# Substitutions in an antibody Fv directed at an Rrf2 family protein

The site on this Rrf2 family protein from Burkholderiales poses a mixed chemical problem. Its helices expose aromatic and aliphatic side chains beside charged ones, so a binder must cover a nonpolar surface while leaving the neighbouring charges paired or in water.

Target sequence: MRLTDFTDYAFRVILYLSVHDDGLSTIQQISDAYQVSKNHLMKIVQLLGERGWVDTVRGRNGGLRLAPHARTLTVGTDCARH

Starting Fv: VH: QVQLVQSGAEVKKPGSSVKVSCKASGGTFNIKAVSWVRQAPGQGLEWMGGIILRPGFANYAQKFQGRVTITADESTSTAYMELSSLRSEDTAVYYCARLEYVKSKKTSRPLFVMTIWGQGTTVTVSS VL: QSALTQPASVSASPGQSITISCTGTSSDTGKGIEFSWYQQHPGKAPKLLIFDNSKRPSGVSHRFSGSKSGNTASLTISGLQAEDEADYYCSSGFPSKLYVFGTGTKVTVL

Backbone model:
């Protein structure tokens, strides 16, 4: 997978979650919205979770949201660590 | 009410870099994302990339990948675009714009529109 | 080749109506593609005229209307006035690209 493909999907995931911030979103919802593979999105969401940008909530009513700490991080610290 | 004010015109030599600033000012506003668009003389509009201010995540058009860096400083409400390895064909007006996400009632897909534009920054690359 | 093709120029006399087309390829514009339109006067930044195919932002004249049929979007300017002389760009996002502008159309008021 090219670096541009990862960054493009990561941008879409983050942007989707920033607008749907009144609850949790599922990978299926994001897959349907952008018409991209769930398997690909699962990998992207895992990496975003490891970087502390996305929270995942497991279970029947689980899903995704922007991590609370992503809203308080400084640009210089996080943007520099592509 | 809300304005995007860009830094002034620049004259650059080939091989150098330019960094253009875009400051949001006025009123209460919720700018969450900024796009950068350029326009060479006599040419059309060309999307370069954008940034989501929190957490400062940037994405770039493939043509500019590797040469462009888009950053933001949320504390000053300022976005930046830096273009490196300048060539004469990079001579253009560079615009920033507020990238606004809206939901479509017909689909769940985000709609992205550029609602507020900066005044433009002319960058001239010449020997 | 650009994903969104527009005629290079369109001209008409004051008071007439014009329509500007914006056509994507069927593979790129599939169902669910939403179009926007921007107006740009010489030396000025672009201005949003139409989004979501047909919606006007507050402050945009009702003389501007948008529509979509298949993979073609249309901008109609009714009651053409001298101040409508400008460049017009359609735009859309695609599954493989976040944002693309059309090739642009120069409108001349005769």

All structures and effects on binding described here are computed, not measured. Numbering is sequential along each chain and follows no antibody scheme.

Initially, heavy-chain CDR-H2 covers target Phe11, Ile14 and Trp53, CDR-H3 reaches from target Leu15 to Tyr34, and light-chain CDR-L3 meets target Arg12. Each step is made on, and compared with, the template, meaning the best design so far.

## Step 1: heavy-chain N59Y

With heavy-chain N59Y, predicted binding is essentially unchanged, and the template stays. In CDR-H2, Asn59 rests against target Thr7 and Phe11 and hydrogen-bonds to Asp8. Tyrosine retains only Phe11 in a shifted pose, suggesting that the hydrogen bond is dispensable.

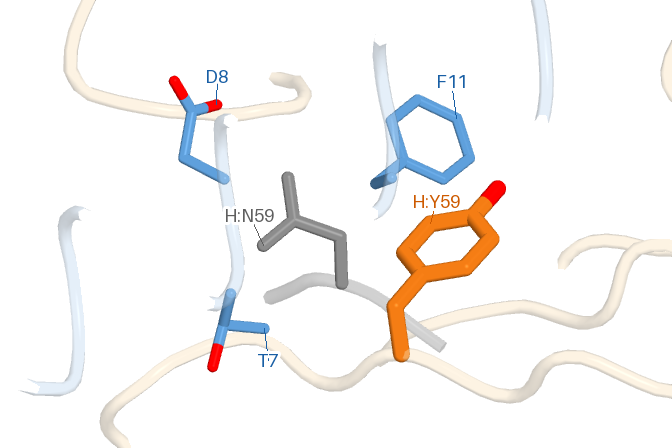
Heavy-chain N59Y beside target Thr7, Asp8 and Phe11, with the old side chain gray, the new one orange and the target residues blue. Here and below, any dashes link polar atoms that lie close in one sampled model; the text counts only contacts that most of the models share.

## Step 2: heavy-chain I52V / light-chain S96A

Heavy-chain I52V with light-chain S96A raises predicted affinity greatly, and this design becomes the template. Like isoleucine, heavy-chain Val52 contacts target Phe11, Ile14 and Leu15. Light-chain Ser96 grazes target Arg12, while alanine also brushes Asp5 and Asp8.

The pose shifts: heavy-chain Pro55 gains target Leu66, heavy-chain Pro110 gains target Ala33, and heavy-chain Tyr101 leaves target Leu15. Smaller side chains may let the Fv settle more favorably, but neither substitution can be credited alone.

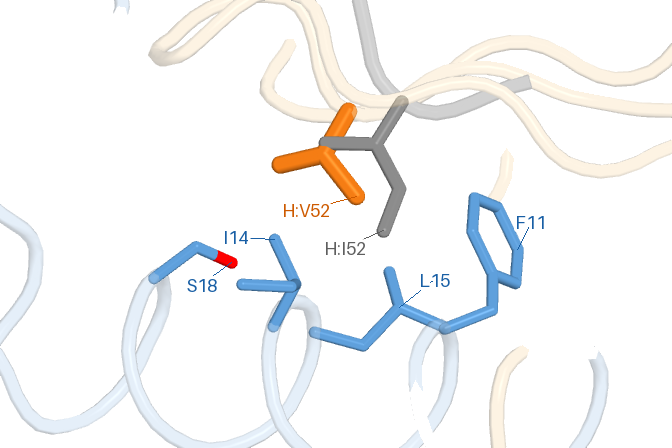
Heavy-chain I52V with target Phe11, Ile14, Leu15 and Ser18.

## Step 3: heavy-chain K32H

Predicted affinity falls sharply with heavy-chain K32H, which is discarded. In CDR-H1, Lys32 forms a salt bridge with target Asp21 and a hydrogen bond to the Ser18 backbone. Histidine only lies against target Val19, probably being too short and too weakly charged to replace those interactions.

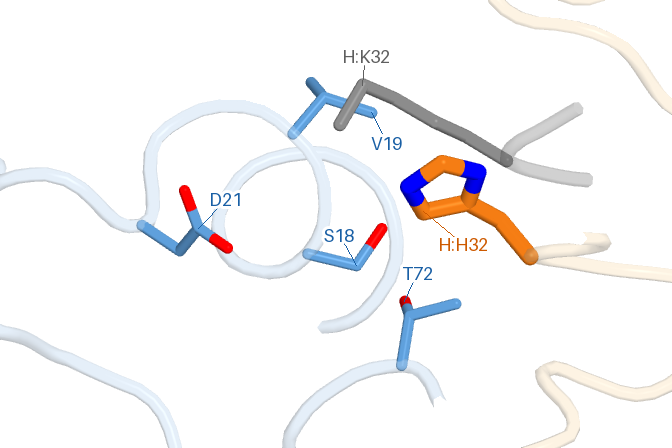
Heavy-chain K32H with target Ser18, Val19, Asp21 and Thr72.

## Step 4: heavy-chain P55A

Heavy-chain P55A ranks worse than the template. The proline ring fits among target Ile14, Trp53, Leu66 and Ala70, a patch that alanine hardly reaches. Lost nonpolar contact, and perhaps a looser CDR-H2, could explain the cost.

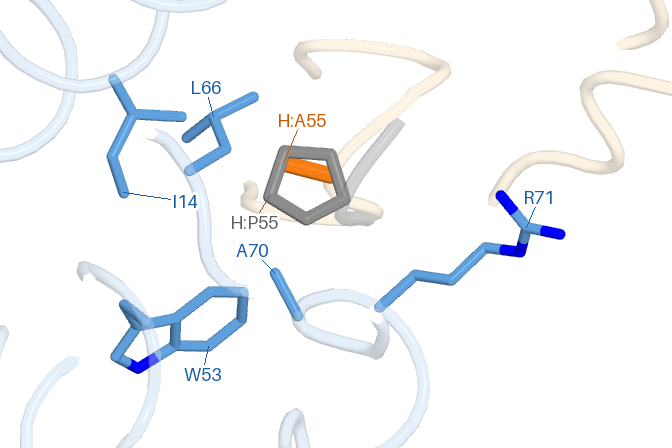
Heavy-chain P55A with target Ile14, Trp53, Leu66 and Ala70.

## Step 5: heavy-chain F112V

Predicted binding is reduced by heavy-chain F112V. From CDR-H3, Phe112 covers target Leu15 and Val19, whereas valine, apparently too short, makes no lasting contact. The pose also moves, breaking the hydrogen bonds from heavy-chain Lys32 to target Ser18 and from light-chain Pro95 to target Arg12.

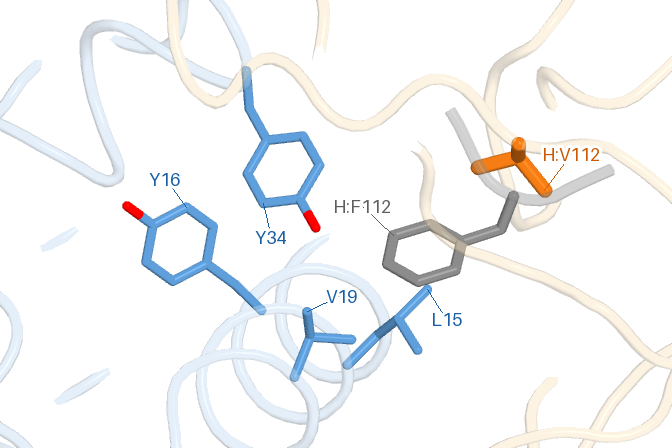
Heavy-chain F112V with target Leu15, Tyr16, Val19 and Tyr34.

## Step 6: heavy-chain V52I/F112N

With heavy-chain V52I/F112N, predicted affinity decreases. Ile52 meets the same target residues as valine, but the polar Asn112 only skims target Leu15. Heavy-chain Lys32 loses its polar contacts, while heavy-chain Arg109 gains target Ala33. The result fits a need for nonpolar bulk at heavy-chain position 112, although the restored isoleucine may contribute.

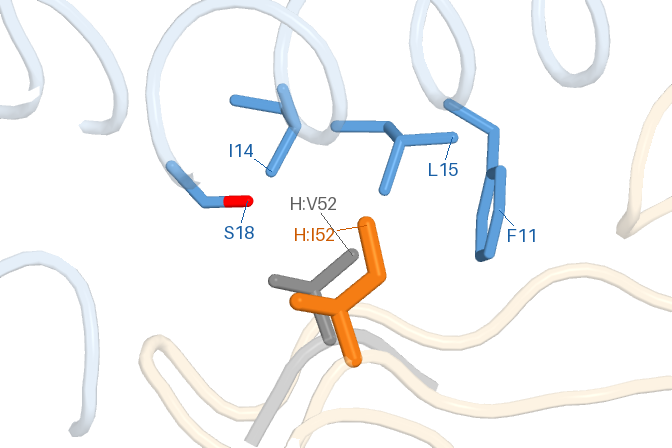
Heavy-chain V52I with target Phe11, Ile14, Leu15 and Ser18.

## Step 7: heavy-chain N59T

Heavy-chain N59T ranks level with the template and is not kept. Threonine, also small and polar, preserves the contacts with target Thr7 and Phe11 and the hydrogen bond to Asp8. Heavy-chain Leu99 gains target Phe11 and the light-chain Pro95 backbone bonds to target Tyr9, without evident benefit.

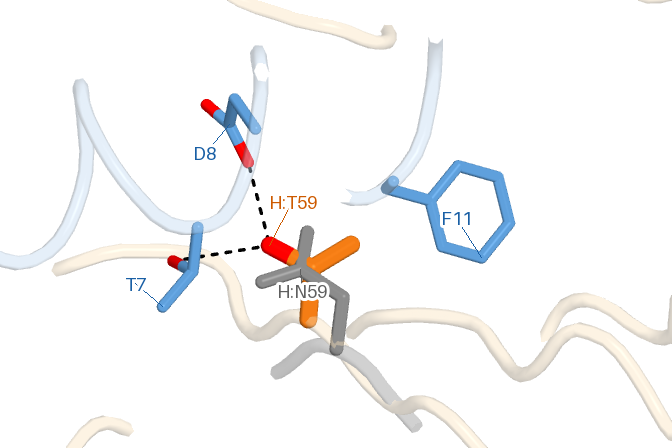
Heavy-chain N59T with target Thr7, Asp8 and Phe11.

## Step 8: heavy-chain G56I

Heavy-chain G56I greatly reduces predicted binding. Gly56 lightly touches target Trp53 and Leu73, whereas isoleucine engages Val75 in a displaced pose. CDR-H3 makes new contacts, but heavy-chain Lys32 loses its polar bonds and heavy-chain Pro110 leaves target Ala33. The CDR-H2 turn may need glycine's small size or backbone freedom.

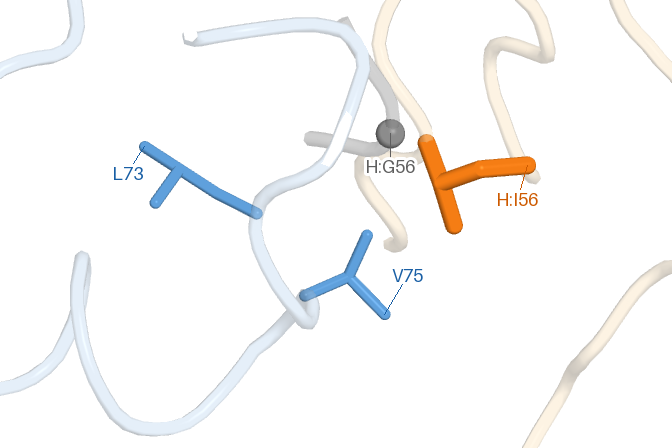
Heavy-chain G56I with target Leu73 and Val75.

## Step 9: heavy-chain R54N/P110W

Predicted affinity holds about steady with heavy-chain R54N/P110W, so the template stands. Arg54 and Asn54 are similarly marginal near target Ser18 and Leu66. Compared with proline, Trp110 gives up target Tyr16 and Tyr34 but gains His20 and a backbone hydrogen bond with target Ala33. Heavy-chain Tyr101 takes over the vacated tyrosines, so gains and losses may cancel.

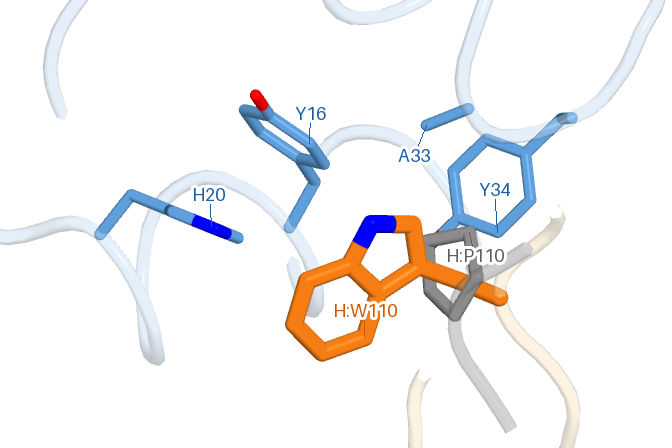
Heavy-chain P110W with target Tyr16, His20, Ala33 and Tyr34.

## Step 10: heavy-chain G56I/F57D

Heavy-chain G56I/F57D ranks far worse. In the template, Phe57 nestles among target Ala10, Phe11, Ile14, Leu48 and Trp53. The variant cannot be placed reliably on the target, so its contacts are unknown. A carboxylate should suit this nonpolar hollow poorly, but G56I is already very costly alone, and the aspartate's share is unresolved.

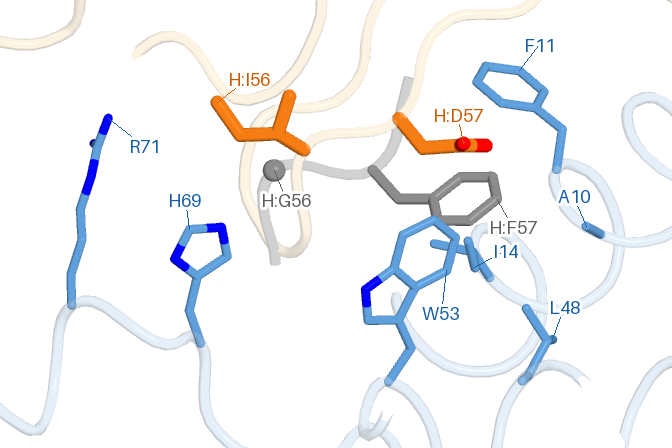
Heavy-chain G56I/F57D with target Ala10, Phe11, Ile14, Leu48 and Trp53.

## Step 11: heavy-chain N59G

Heavy-chain N59G leaves predicted binding roughly unchanged and is not adopted. Glycine gives up target Thr7 and Asp8 and scarcely reaches Phe11. The pose shifts, and heavy-chain Lys32 loses its polar bonds. The contacts do not explain why these losses cost so little.

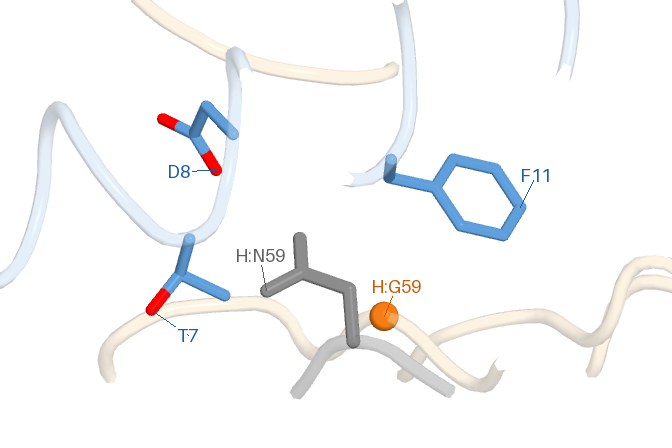
Heavy-chain N59G with target Thr7, Asp8 and Phe11.

## Step 12: heavy-chain P110L

Predicted binding is improved by heavy-chain P110L, which enters the template. Leucine keeps proline's contacts with target Tyr16, Ala33 and Tyr34 and adds a backbone-to-backbone hydrogen bond with target Ala33. Unlike proline, it has an amide hydrogen to donate. Tryptophan also forms this bond in step 9, so leucine's advantage may lie in forming it while retaining the tyrosines.

Elsewhere, heavy-chain Ala33 and Leu99 gain target Leu15 and Phe11, respectively. Heavy-chain Arg54 makes a backbone hydrogen bond to target Ser18, while heavy-chain Lys32 releases target Ser18 and Asp21.

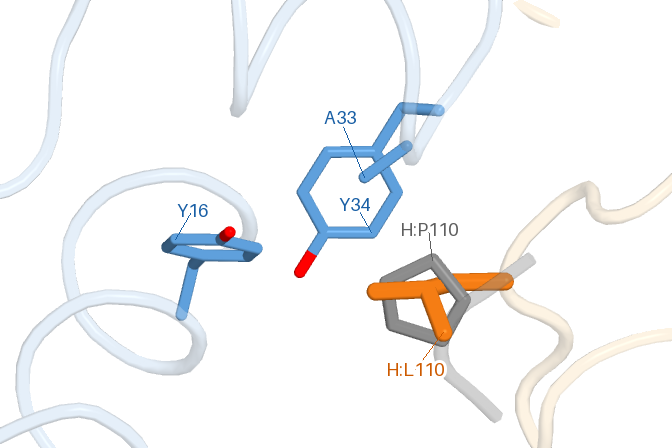
Heavy-chain P110L with target Tyr16, Ala33 and Tyr34.

## Step 13: light-chain G93I

Predicted affinity falls with light-chain G93I. Gly93 has no persistent target contact, and isoleucine only grazes target Arg12. However, backbone hydrogen bonds disappear between light-chain Pro95 and target Tyr9 and Arg12, and between heavy-chain Thr107 and target Gln35. The added bulk plausibly distorts CDR-L3 and neighbouring CDR-H3.

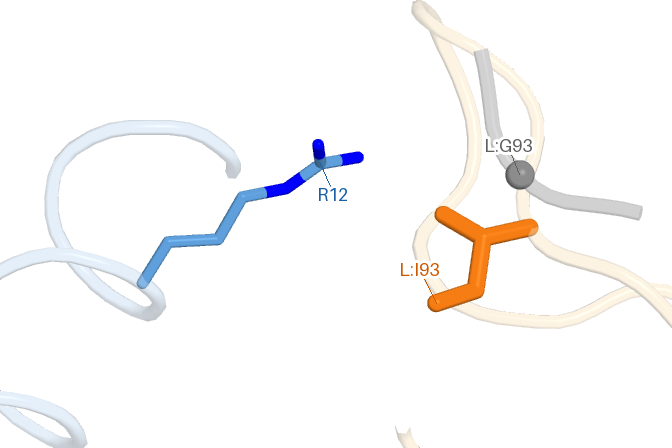
Light-chain G93I with target Arg12.

## Step 14: heavy-chain F112M

Heavy-chain F112M ranks about the same, and phenylalanine stays. In this template Phe112 contacts target Arg12, Leu15 and Tyr34, while methionine contacts Phe11 and Leu15. CDR-L3 loses backbone hydrogen bonds to target Tyr9 and Arg12, though light-chain Phe94 now leans on that arginine. A long nonpolar side chain that reaches target Leu15 seems sufficient.

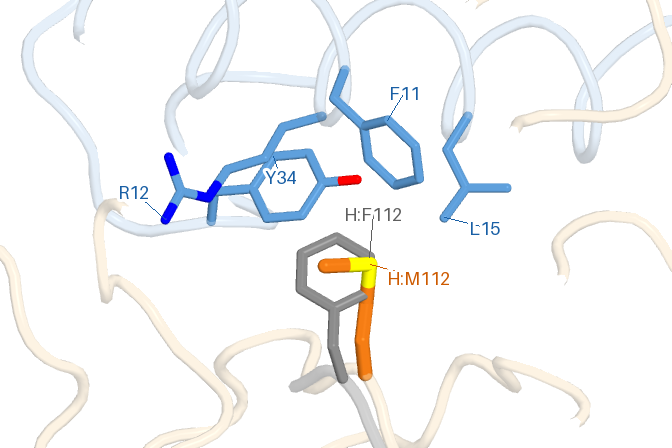
Heavy-chain F112M with target Phe11, Arg12, Leu15 and Tyr34.

## Step 15: heavy-chain K32H/P55A/Y101L

With heavy-chain K32H/P55A/Y101L, predicted affinity increases, and all three substitutions join the template. Lys32 by now contacts only target Val19, which histidine keeps while hydrogen-bonding to the side chain and backbone of target Ser18. Ala55 again loosens contact around target Trp53. Leu101 retains target Leu15 and exchanges tyrosine's contacts with target Val19 and His20 for Tyr34. The heavy-chain Arg54 backbone loses its bond to target Ser18.

K32H and P55A are each unfavorable alone on an earlier template. Histidine may fit now because lysine has no salt bridge left to lose, but Y101L is never tested alone, so the gain belongs to the combination.

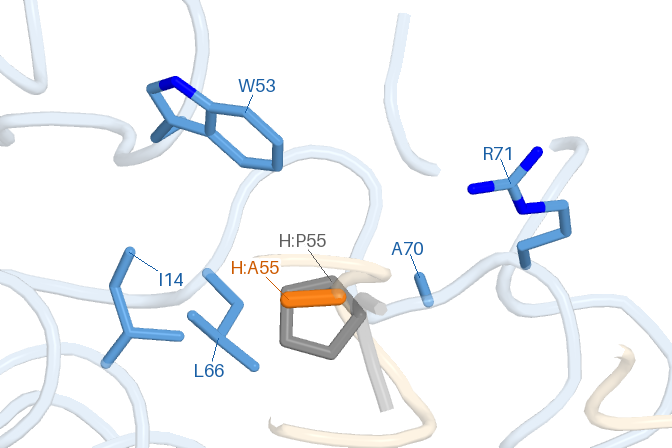
Heavy-chain P55A with target Ile14, Trp53, Leu66 and Ala70.

## Step 16: heavy-chain R54H/L101W

Heavy-chain R54H/L101W reduces predicted binding and is discarded. Arg54 now forms a salt bridge with target Asp21, bonds to the Ser18 backbone and touches Leu66, whereas histidine merely rests on Ser18. Trp101 extends leucine's footprint to target Tyr16, Val19 and His20 and hydrogen-bonds to Tyr34.

Meanwhile, heavy-chain His32, Ala33 and Leu110 lose contacts with target Ser18, Leu15 and Tyr16, respectively. The missing charge, crowding by tryptophan or both could be responsible.

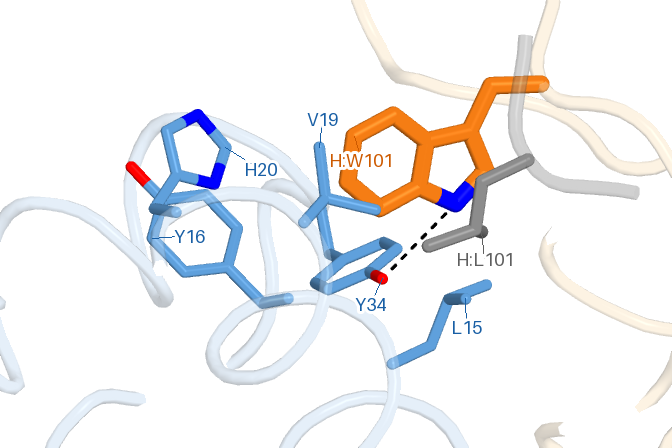
Heavy-chain L101W with target Leu15, Tyr16, Val19, His20 and Tyr34.

## The resulting design

The best design comes from step 15 and ranks far better than the start, with a confidently predicted interface. It carries heavy-chain K32H/I52V/P55A/Y101L/P110L and light-chain S96A.

Final Fv: VH: QVQLVQSGAEVKKPGSSVKVSCKASGGTFNIHAVSWVRQAPGQGLEWMGGIVLRAGFANYAQKFQGRVTITADESTSTAYMELSSLRSEDTAVYYCARLELVKSKKTSRLLFVMTIWGQGTTVTVSS VL: QSALTQPASVSASPGQSITISCTGTSSDTGKGIEFSWYQQHPGKAPKLLIFDNSKRPSGVSHRFSGSKSGNTASLTISGLQAEDEADYYCSSGFPAKLYVFGTGTKVTVL

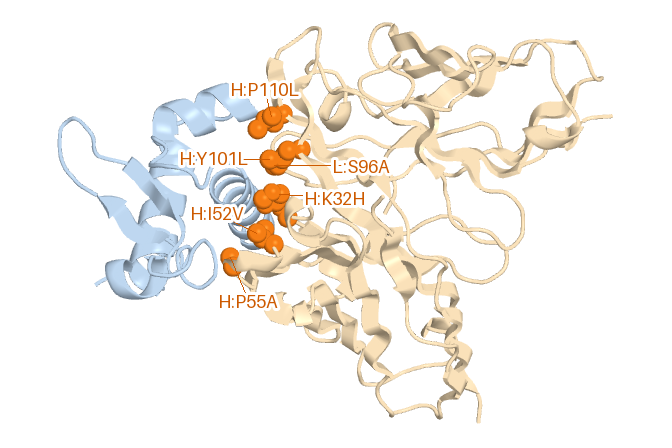
The whole final complex, with the target pale blue, the binder pale orange and side chains that differ from the start as orange spheres.

## What this target wants from a binder

The predictions favor nonpolar cover for target Phe11, Ile14, Leu15 and Trp53, supplied by heavy-chain Val52, Phe57 and a long hydrophobic residue, phenylalanine or methionine, at position 112. Heavy-chain Leu101 and Leu110 extend that cover to target Tyr34, with Leu110 also pairing with the target Ala33 backbone.

At the rim, the favored design gives target Ser18 and Asp21 hydrogen-bonding and positively charged partners, heavy-chain His32 and Arg54, and offers light-chain CDR-L3 backbone to target Arg12. Which residue best fills a rim role appears to depend on the template. Heavy-chain position 59 tolerates very different side chains.

The predictions disfavor bulky replacements for heavy-chain Gly56 and light-chain Gly93, short side chains at heavy-chain position 112 and, less certainly, a charge in place of heavy-chain Phe57. Larger side chains that add contacts while displacing those of their neighbours bring no dependable predicted gain.